# Fitting a minibinder to a bacterial fatty acid dehydratase

The site on (3R)-hydroxymyristoyl-[acyl-carrier-protein] dehydratase, from Gammaproteobacteria, posed a problem of mixed chemistry. Aromatic and aliphatic side chains lay among histidines and accessible backbone groups, so a binder had to cover greasy surface without stranding polar atoms. All structures and outcomes here came from computational prediction, not from laboratory measurement.

Target sequence: MMLPEETGRSLEHSSATFCLTLSPELFWFKGHFPQQALLPGVTQIHWAVHYATEAFALNRRFSGIDVVKFQRPLFPGESVVLTLSWDEEKGRLSFQYRCQDAIASSGRIDLCL

Starting binder, 79 residues: SRRRFFLVIEIFELDGSVEKSEPRYAVVIYRIGGVTLYARAAEVRKGNTLYVVSFLFLDEEMMEESEEEFRRFVRELTR

Structure prediction before any mutation:
């Protein structure tokens, strides 16, 4: 299982919100930490681009990351809200993961033609 | 751009065991936005601090050549 369970979505012109549940069966939790599995930050970046590409019908290539911050780990079984904002002129995707109404991570991803 | 790699660093303070661990290293391949990214990743627990560190490369050969540099970076970060 490579993607979270999607329990809801809301799509707008240049923004989108996804409600996701982090199934304990996700590949990304396996073998990463003996005492406490957590969702890798690179996986969070990967999912942000995956959902944005679908939501905004993008045909772009990953070209960089900017100002990525991870403020708390995300654990198996948690529910998160992924918020995405697309700036077509700059080719920039902004993302934020929230868990329990607090920011877990945020950043910007450059996507070029 | 001619960037060699992108850096992703996560540093968390966790409750629980403080047993020191050797770094755990892995190579992970991501397909992100139509591009393949080759990642060297490490997870290190030092006391109550968890480090998760990744170098992301657009070129597989660059990733393969970076092993010593990456291991050194992880050791220095977690001294």
């Amino acid at each position: 299982m490579m993607l979270p369970e999607e329990t809801g979505r809301s799509l707008e012109h240049s923004s989108a919100t996804f409600c996701l549940t982090l199934s304990p069966e996700l590949f990304w939790f396996k073998g990463h930490f003996p005492q406490q599995a957590l969702l890798p930050g690179v996986t969070q970046i990967h999912w942000a681009v995956h959902y944005a590409t679908e939501a905004f019908a993008l045909n772009r290539r990953f070209s960089g990351i900017d100002v990525v911050k991870f403020q708390r780990p995300l654990f198996p079984g948690e529910s998160v809200v992924l918020t995405l904002s697309w700036d077509e002129e700059k080719g920039r995707l902004s993302f934020q993961y929230r868990c329990q109404d607090a920011i877990a991570s945020s950043g910007r991803i450059d996507l070029c033609l | 751009s001619r960037r060699r790699f992108f850096l992703v660093i996560e540093i968390f303070e966790l409750d629980g065991s403080v047993e020191k661990s050797e770094p755990r290293y892995a190579v992970v391949i991501y397909r992100i936005g139509g591009v393949t990214l080759y990642a060297r990743a490490a997870e290190v627990r030092k006391g109550n601090t968890l480090y998760v560190v990744s170098f992301l490369f657009l070129d597989e050969e660059m990733m393969e050549e970076s092993e010593e540099e990456f291991r050194r970076f992880v050791r220095e970060l977690t001294r």

The binder presented a set of β-strands to the target. Each variant was built on the working design, the best up to that point, and compared with it. Changes always refer to binder residues.

## 1. F6R and R24N

Binder F6, on the first strand, lay along target F62, S63, G64 and I65. Binder R24, on the second, hydrogen-bonded to the backbone of target G31 and touched P34. Predicted affinity decreased sharply, and the variant could not be placed reliably. A charge probably suited the phenyl ring's site poorly, while asparagine may have lacked arginine's reach.

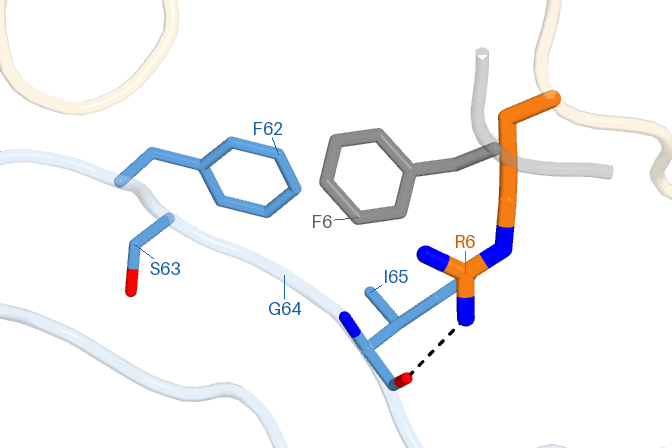
F6R beside target F62, S63, G64 and I65, with the old side chain gray, the new one orange and target residues blue. Here and below, any dashes link polar atoms that lie close in one sampled model; only those that persist from model to model count as bonds in the text.

## 2. F6Y and R45E

Binder F6, against target F62 through I65, gained a hydroxyl, and third-strand R45, which rested on target F33, reversed its charge. Predicted affinity decreased. Y6 kept most of the packing and hydrogen-bonded to the target's S63 backbone, but E45 only grazed target Q35, and binder Y30 lost its hydrogen bond to target T43. Those losses may have outweighed the new bond.

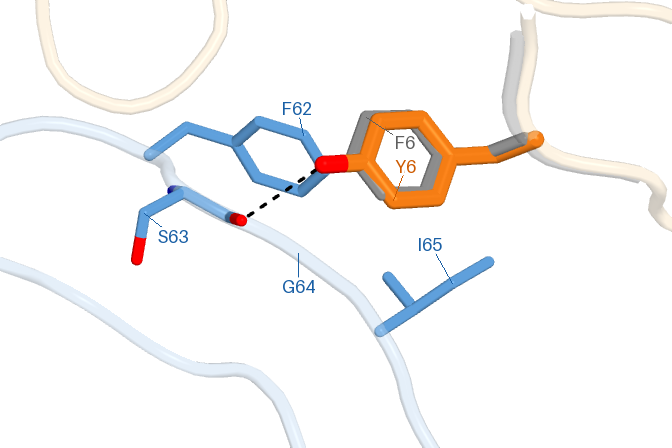
F6Y with target F62, S63, G64 and I65.

## 3. E10D and F12V

On the first strand, E10 hydrogen-bonded to the target's G41 backbone and leaned on F70, while F12 covered target F70, Q71, R72 and P73. Shortening both brought a large decrease in predicted affinity and left no dependable pose. Aspartate may have fallen short of the backbone, and valine offered much less surface than a ring.

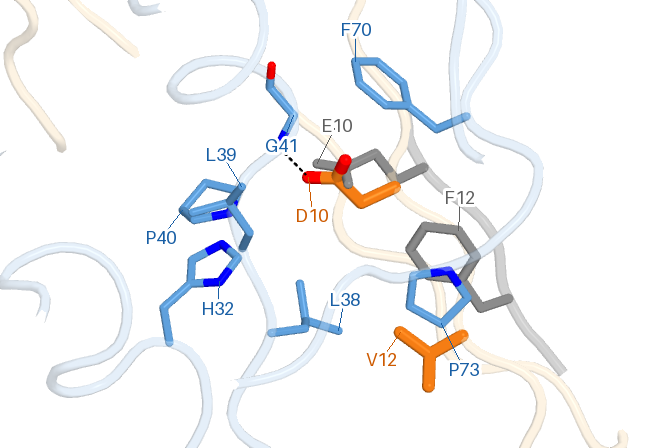
F12V and E10D near target L38, P40, G41, F70 and P73.

## 4. F6L and V35L

Leucine replaced both F6, which lay along target F62 through I65, and third-strand V35, which met target R61 and F62. Predicted affinity decreased steeply, with the binding mode left uncertain. Both positions bordered target F62, so losing a flat ring on one side and adding bulk on the other could have spoiled their joint fit.

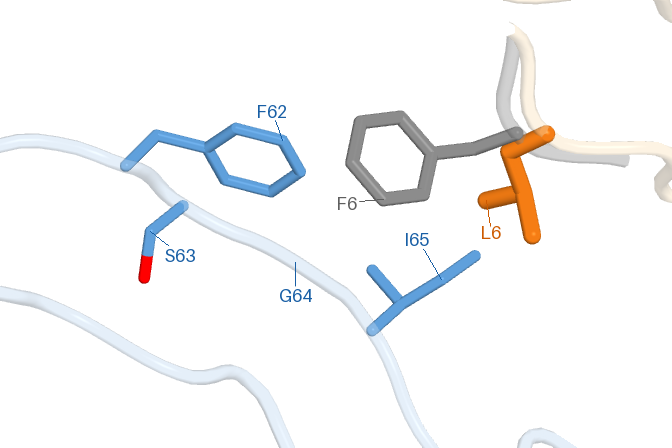
F6L laid onto the earlier design's pose, with target F62, S63, G64 and I65.

## 5. E10K and Y30F

Binder E10 bonded to the target's G41 backbone. Second-strand Y30 sat against target W28, V42 and H46 and hydrogen-bonded to T43. The pair greatly decreased predicted affinity, and no credible complex emerged. Lysine cannot accept a hydrogen bond as glutamate does, and phenylalanine lacks the hydroxyl, so either lost polar contact could have been responsible.

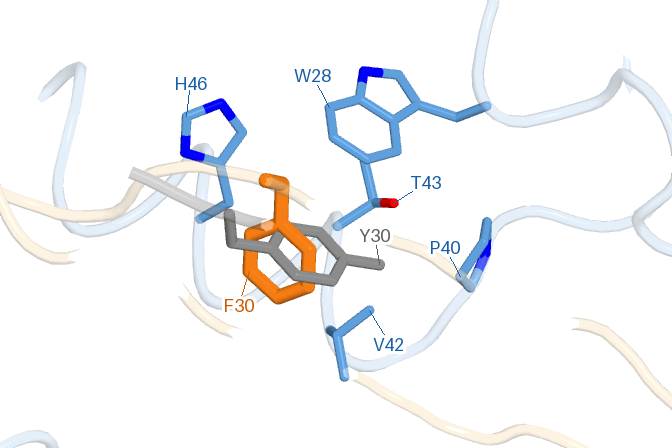
Y30F among target W28, P40, V42, T43 and H46.

## 6. F6L and I32Y

The F6 ring, beside target F62 through I65, was exchanged together with second-strand I32, which nestled against target H46, V49 and F62. Predicted affinity decreased heavily, and the model did not settle on a placement. Tyrosine may have crowded the isoleucine's space, though F6L was an equally plausible cause.

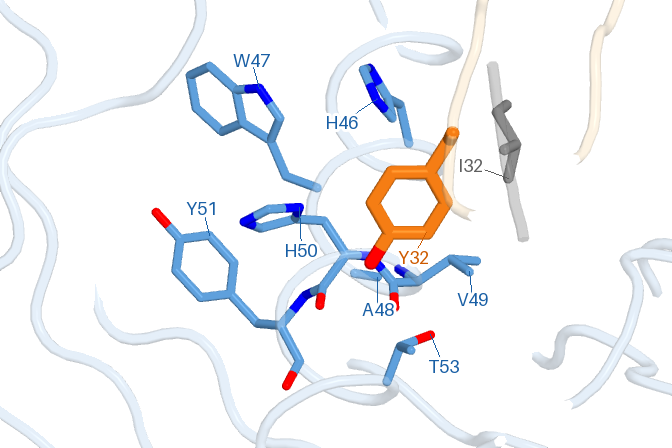
I32Y laid onto the earlier design's pose, near target H46, V49 and H50.

## 7. I32V and V35I

This variant removed a carbon from I32, next to target H46, V49 and F62, and added one to V35, next to target R61 and F62. The decrease in predicted affinity was large, and the pose became unreliable. Since the overall composition was preserved, exact shape around target F62 probably mattered more than hydrophobicity alone.

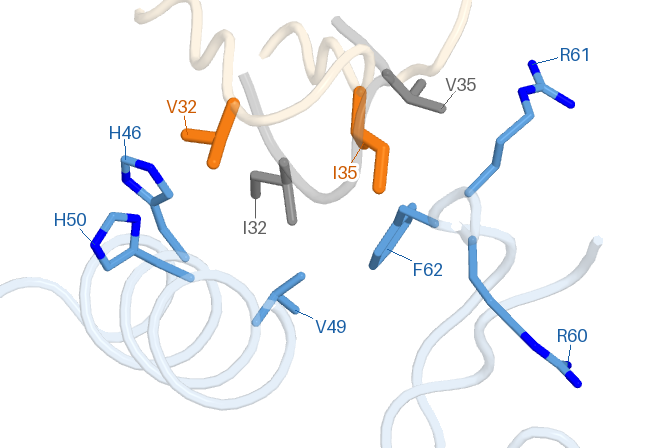
I32V and V35I laid onto the earlier design's pose, with target H46, V49, R61 and F62.

## 8. E10D and S54T

Binder E10 reached the target's G41 backbone and F70, whereas fourth-strand S54 only brushed target V42. Predicted affinity decreased sharply, without a trustworthy structure. Aspartate kept the charge but not the length, which made it the likelier cause, although threonine's extra methyl could not be excluded.

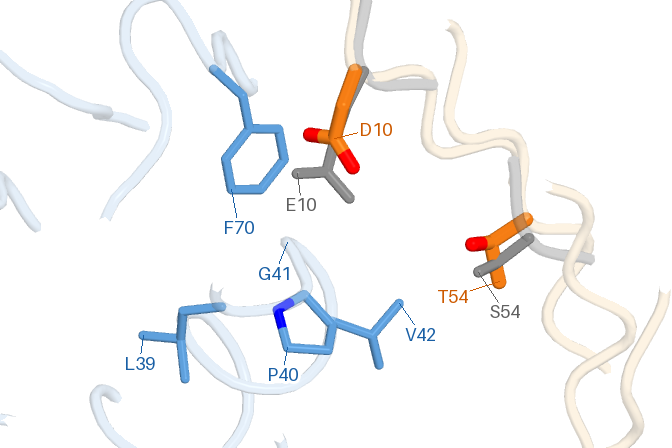
E10D and S54T near target P40, G41, V42 and F70.

## 9. F12W and R24K

Binder F12 spanned target F70 through P73, and R24 contacted target G31 and P34. Although both changes stayed within their chemical class, predicted affinity decreased greatly and the binder's position was unresolved. The indole may have been too broad, or lysine may have failed to reproduce arginine's hydrogen bonding.

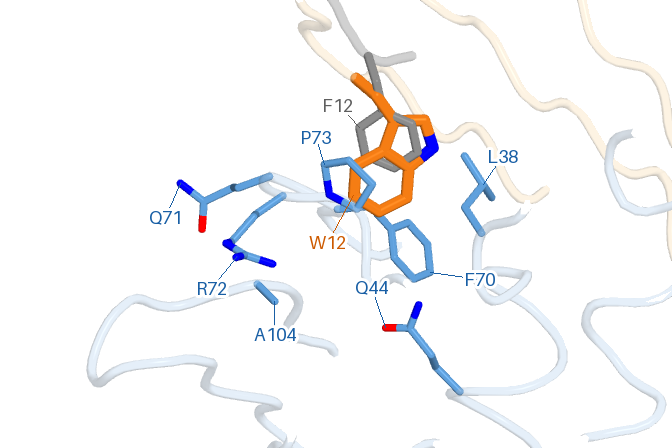
F12W beside target L38, F70, Q71, R72 and P73.

## 10. Y30D and I32L

These second-strand residues both touched target H46, with Y30 also meeting W28, V42 and T43, and I32 meeting V49 and F62. A steep decrease in predicted affinity followed, with no convincing arrangement of the chains. Aspartate probably brought a poorly compensated charge where a ring had been, and leucine's different branching may have added to the cost.

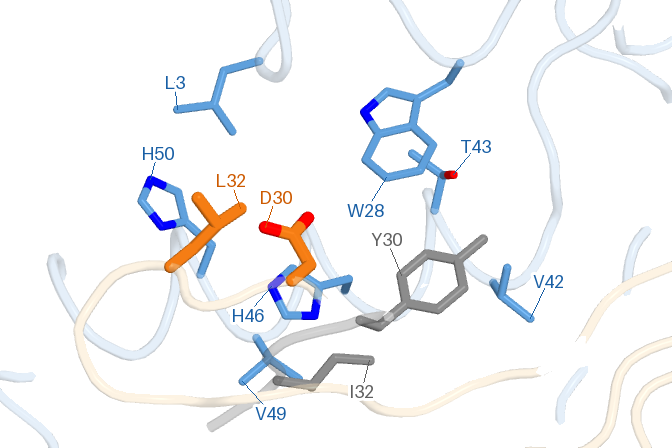
Y30D and I32L with target W28, V42, T43, H46 and V49.

## 11. E10N and R45N

Asparagine replaced E10, which contacted target G41 and F70, and R45, which lay on target F33. Predicted affinity decreased by a wide margin, and the complex could not be modelled with confidence. Asparagine can accept a hydrogen bond but is as short as aspartate, consistent with a need for glutamate's reach.

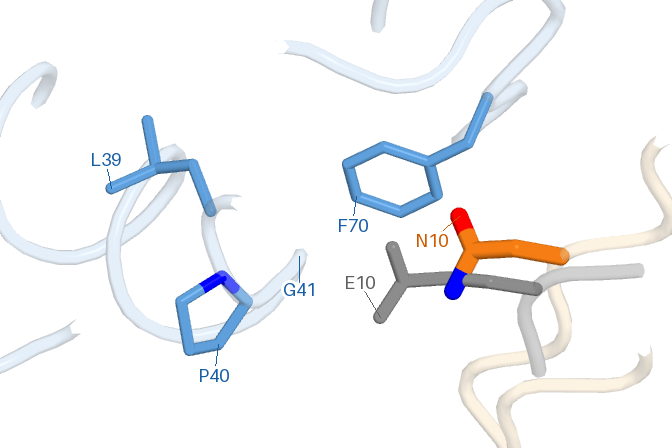
E10N near target L39, P40, G41 and F70.

## 12. F12Y and L14M

Binder F12 covered target F70 through P73, and L14, in the following loop, barely reached target P73. Predicted affinity increased, and this variant became the working design. Y12 preserved the ring's contacts while M14 extended to target F75. Keeping a six-membered ring while covering more hydrophobic surface may have helped, but the contributions were not separated.

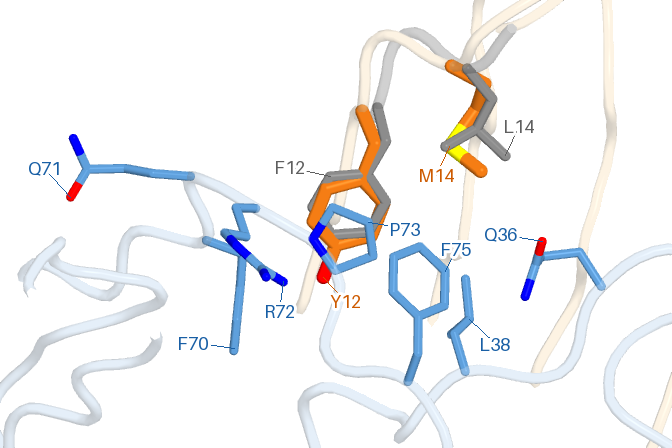
F12Y and L14M with target F70, Q71, R72, P73 and F75.

## 13. Y30L and L37I

Binder Y30 packed against target W28, V42, T43 and H46 and hydrogen-bonded to T43; third-strand L37 touched target F62. Predicted affinity decreased sharply. L30 retained only target W28, and binder V8 lost target V42, although I37 stayed on target F62 and binder L58 joined it. Losing tyrosine's broad packing and hydrogen bond seemed the likeliest reason.

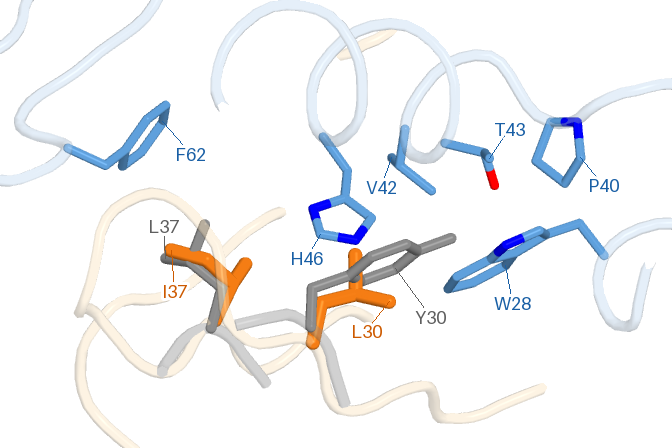
Y30L and L37I with target W28, V42, T43, H46 and F62.

## 14. M14Q and R31Y

Loop residue M14 rested on target F75, and second-strand R31 hydrogen-bonded through its backbone to target H46. Predicted affinity was essentially unchanged, so the working design stayed. Q14 made no lasting contact, while Y31 kept the backbone bond, which needs no particular side chain. The F75 contact was probably dispensable, unless the two changes offset each other.

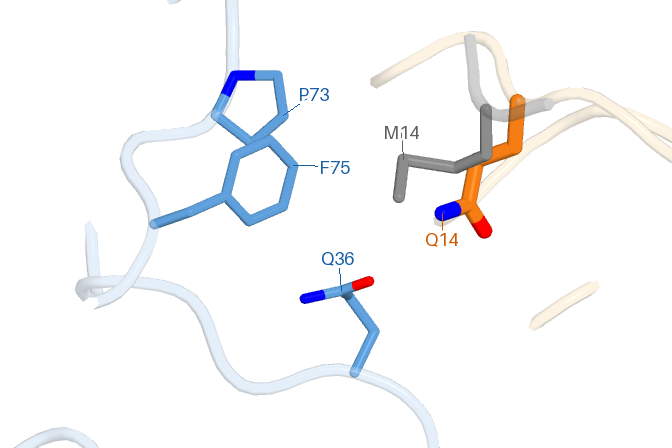
M14Q near target Q36, P73 and F75.

## 15. Y12V and Y30L

Binder Y12 lay across target F70 through P73, and Y30 against target W28, V42, T43 and H46. Replacing both greatly decreased predicted affinity and left the binding mode undefined. As in variants 3 and 13, smaller aliphatic side chains apparently could not cover what the rings had.

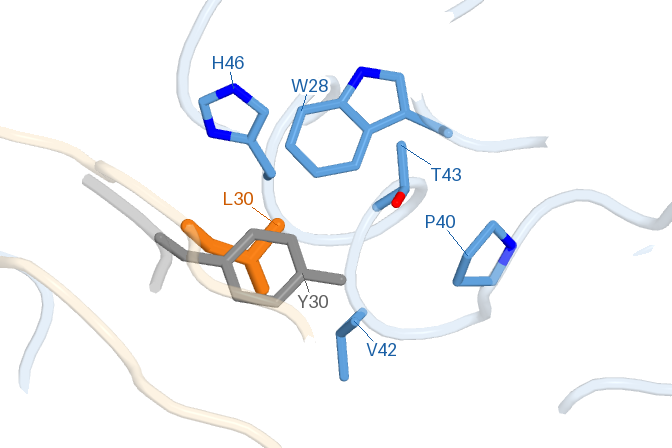
Y30L among target W28, P40, V42, T43 and H46.

## 16. F6L and L37F

This pair swapped the side chains of F6, then touching target F62, G64 and I65, and L37, also on target F62. Predicted affinity showed a large decrease. L6 lost target G64, F37 remained on target F62, and binder V28 gained target W28. These modest shifts did not fully explain the drop, though a ring may lie better than leucine over glycine's exposed backbone.

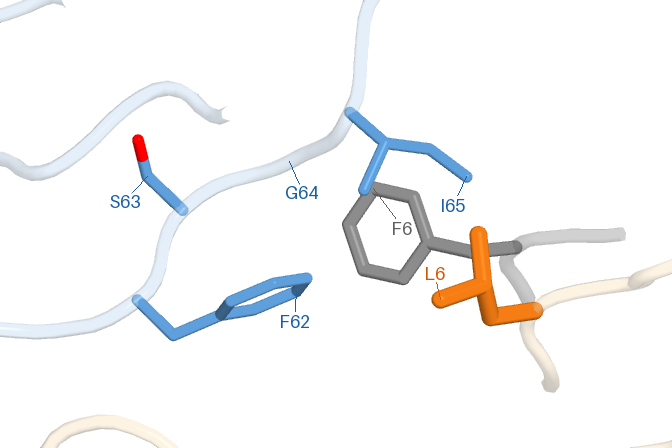
F6L with target F62, S63, G64 and I65.

## 17. A26L and R31T

On the second strand, A26 had no persistent target contact, and R31 bonded to target H46 through its backbone. The pair increased predicted affinity and was carried forward. L26 reached target F33 and T31 kept the backbone bond, although binder M14 left target F75 and binder L50 left target L38. Leucine plausibly filled space beside the aromatic ring, while threonine may have stabilized the strand.

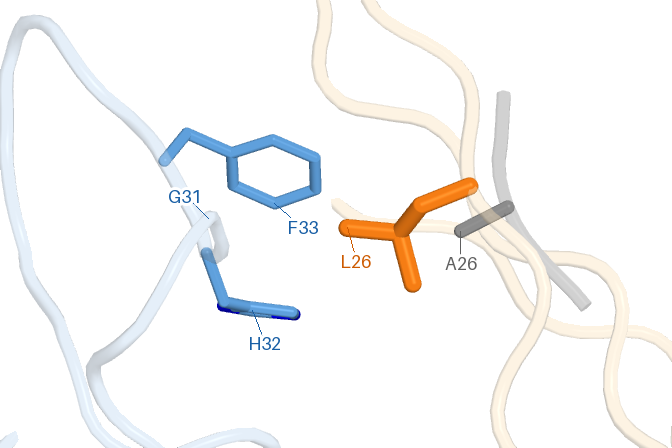
A26L beside target G31, H32 and F33.

## 18. G16I and S17E

Neither G16 nor S17, both in a binder loop, held a steady contact with the target. Predicted affinity decreased. The new residues made none either, so contacts did not explain the result; replacing a flexible glycine with a branched residue may have strained the turn.

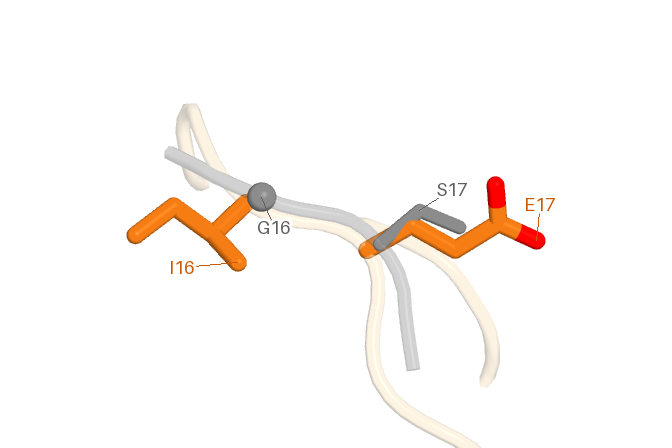
G16I and S17E, with no target residue close enough to be drawn.

## 19. R45I and S54V

Binder R45 no longer had a stable target contact, and S54 just skimmed target V42. With both made hydrophobic, predicted affinity decreased. I45 met target Q35 and V54 packed against target V42, but binder Y30 lost its packing on target T43. The added contacts may have come at the expense of a better-fitting one.

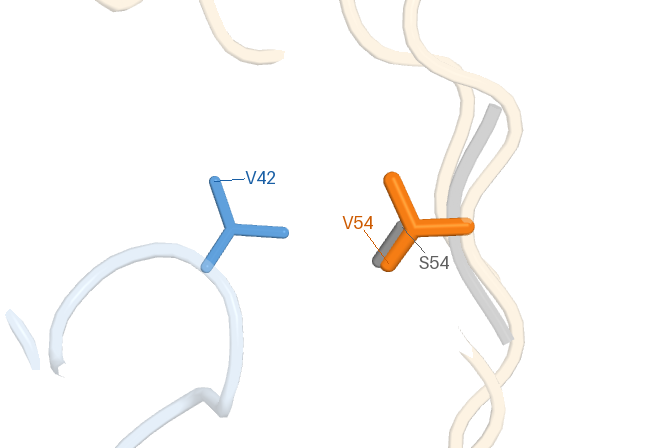
S54V next to target V42.

## The final design

Variant 17 was the best overall, carrying F12Y, L14M, A26L and R31T. Its interface was modelled confidently, and its predicted affinity exceeded that of the starting binder.

Final sequence: SRRRFFLVIEIYEMDGSVEKSEPRYLVVIYTIGGVTLYARAAEVRKGNTLYVVSFLFLDEEMMEESEEEFRRFVRELTR

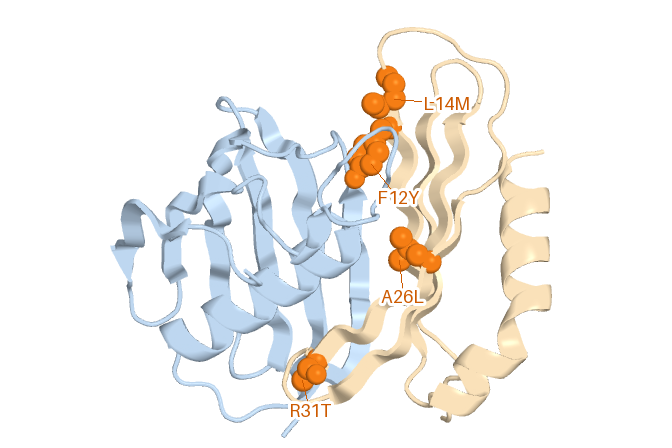
The final complex, with the target pale blue, the binder pale orange and side chains that differ from the start as orange spheres.

## What the predictions favored

Because changes came in pairs, each positional preference was an inference. The predictions favored three aromatic anchors on the binder: F6 along target F62 through G64, phenylalanine or tyrosine at 12 across target F70 through P73, and Y30 against target W28, V42 and H46, hydrogen-bonded to T43. They also favored E10, long enough to reach the target's G41 backbone.

Around target F62, the preferred fit came from binder I32, V35 and L37, with binder G33 making a backbone hydrogen bond. Binder V8 and L56 covered target V42, though neither was varied. Target F33 accommodated a leucine at binder position 26, with binder R24 alongside. Binder positions 14 and 31 appeared more permissive, the latter binding through its backbone.

The predictions argued against replacing the rings with aliphatic or charged residues, shortening E10, reshuffling branched side chains near target F62, or disturbing the loop around binder G16. Extra hydrophobic contacts were favored only when the existing anchors kept their fit.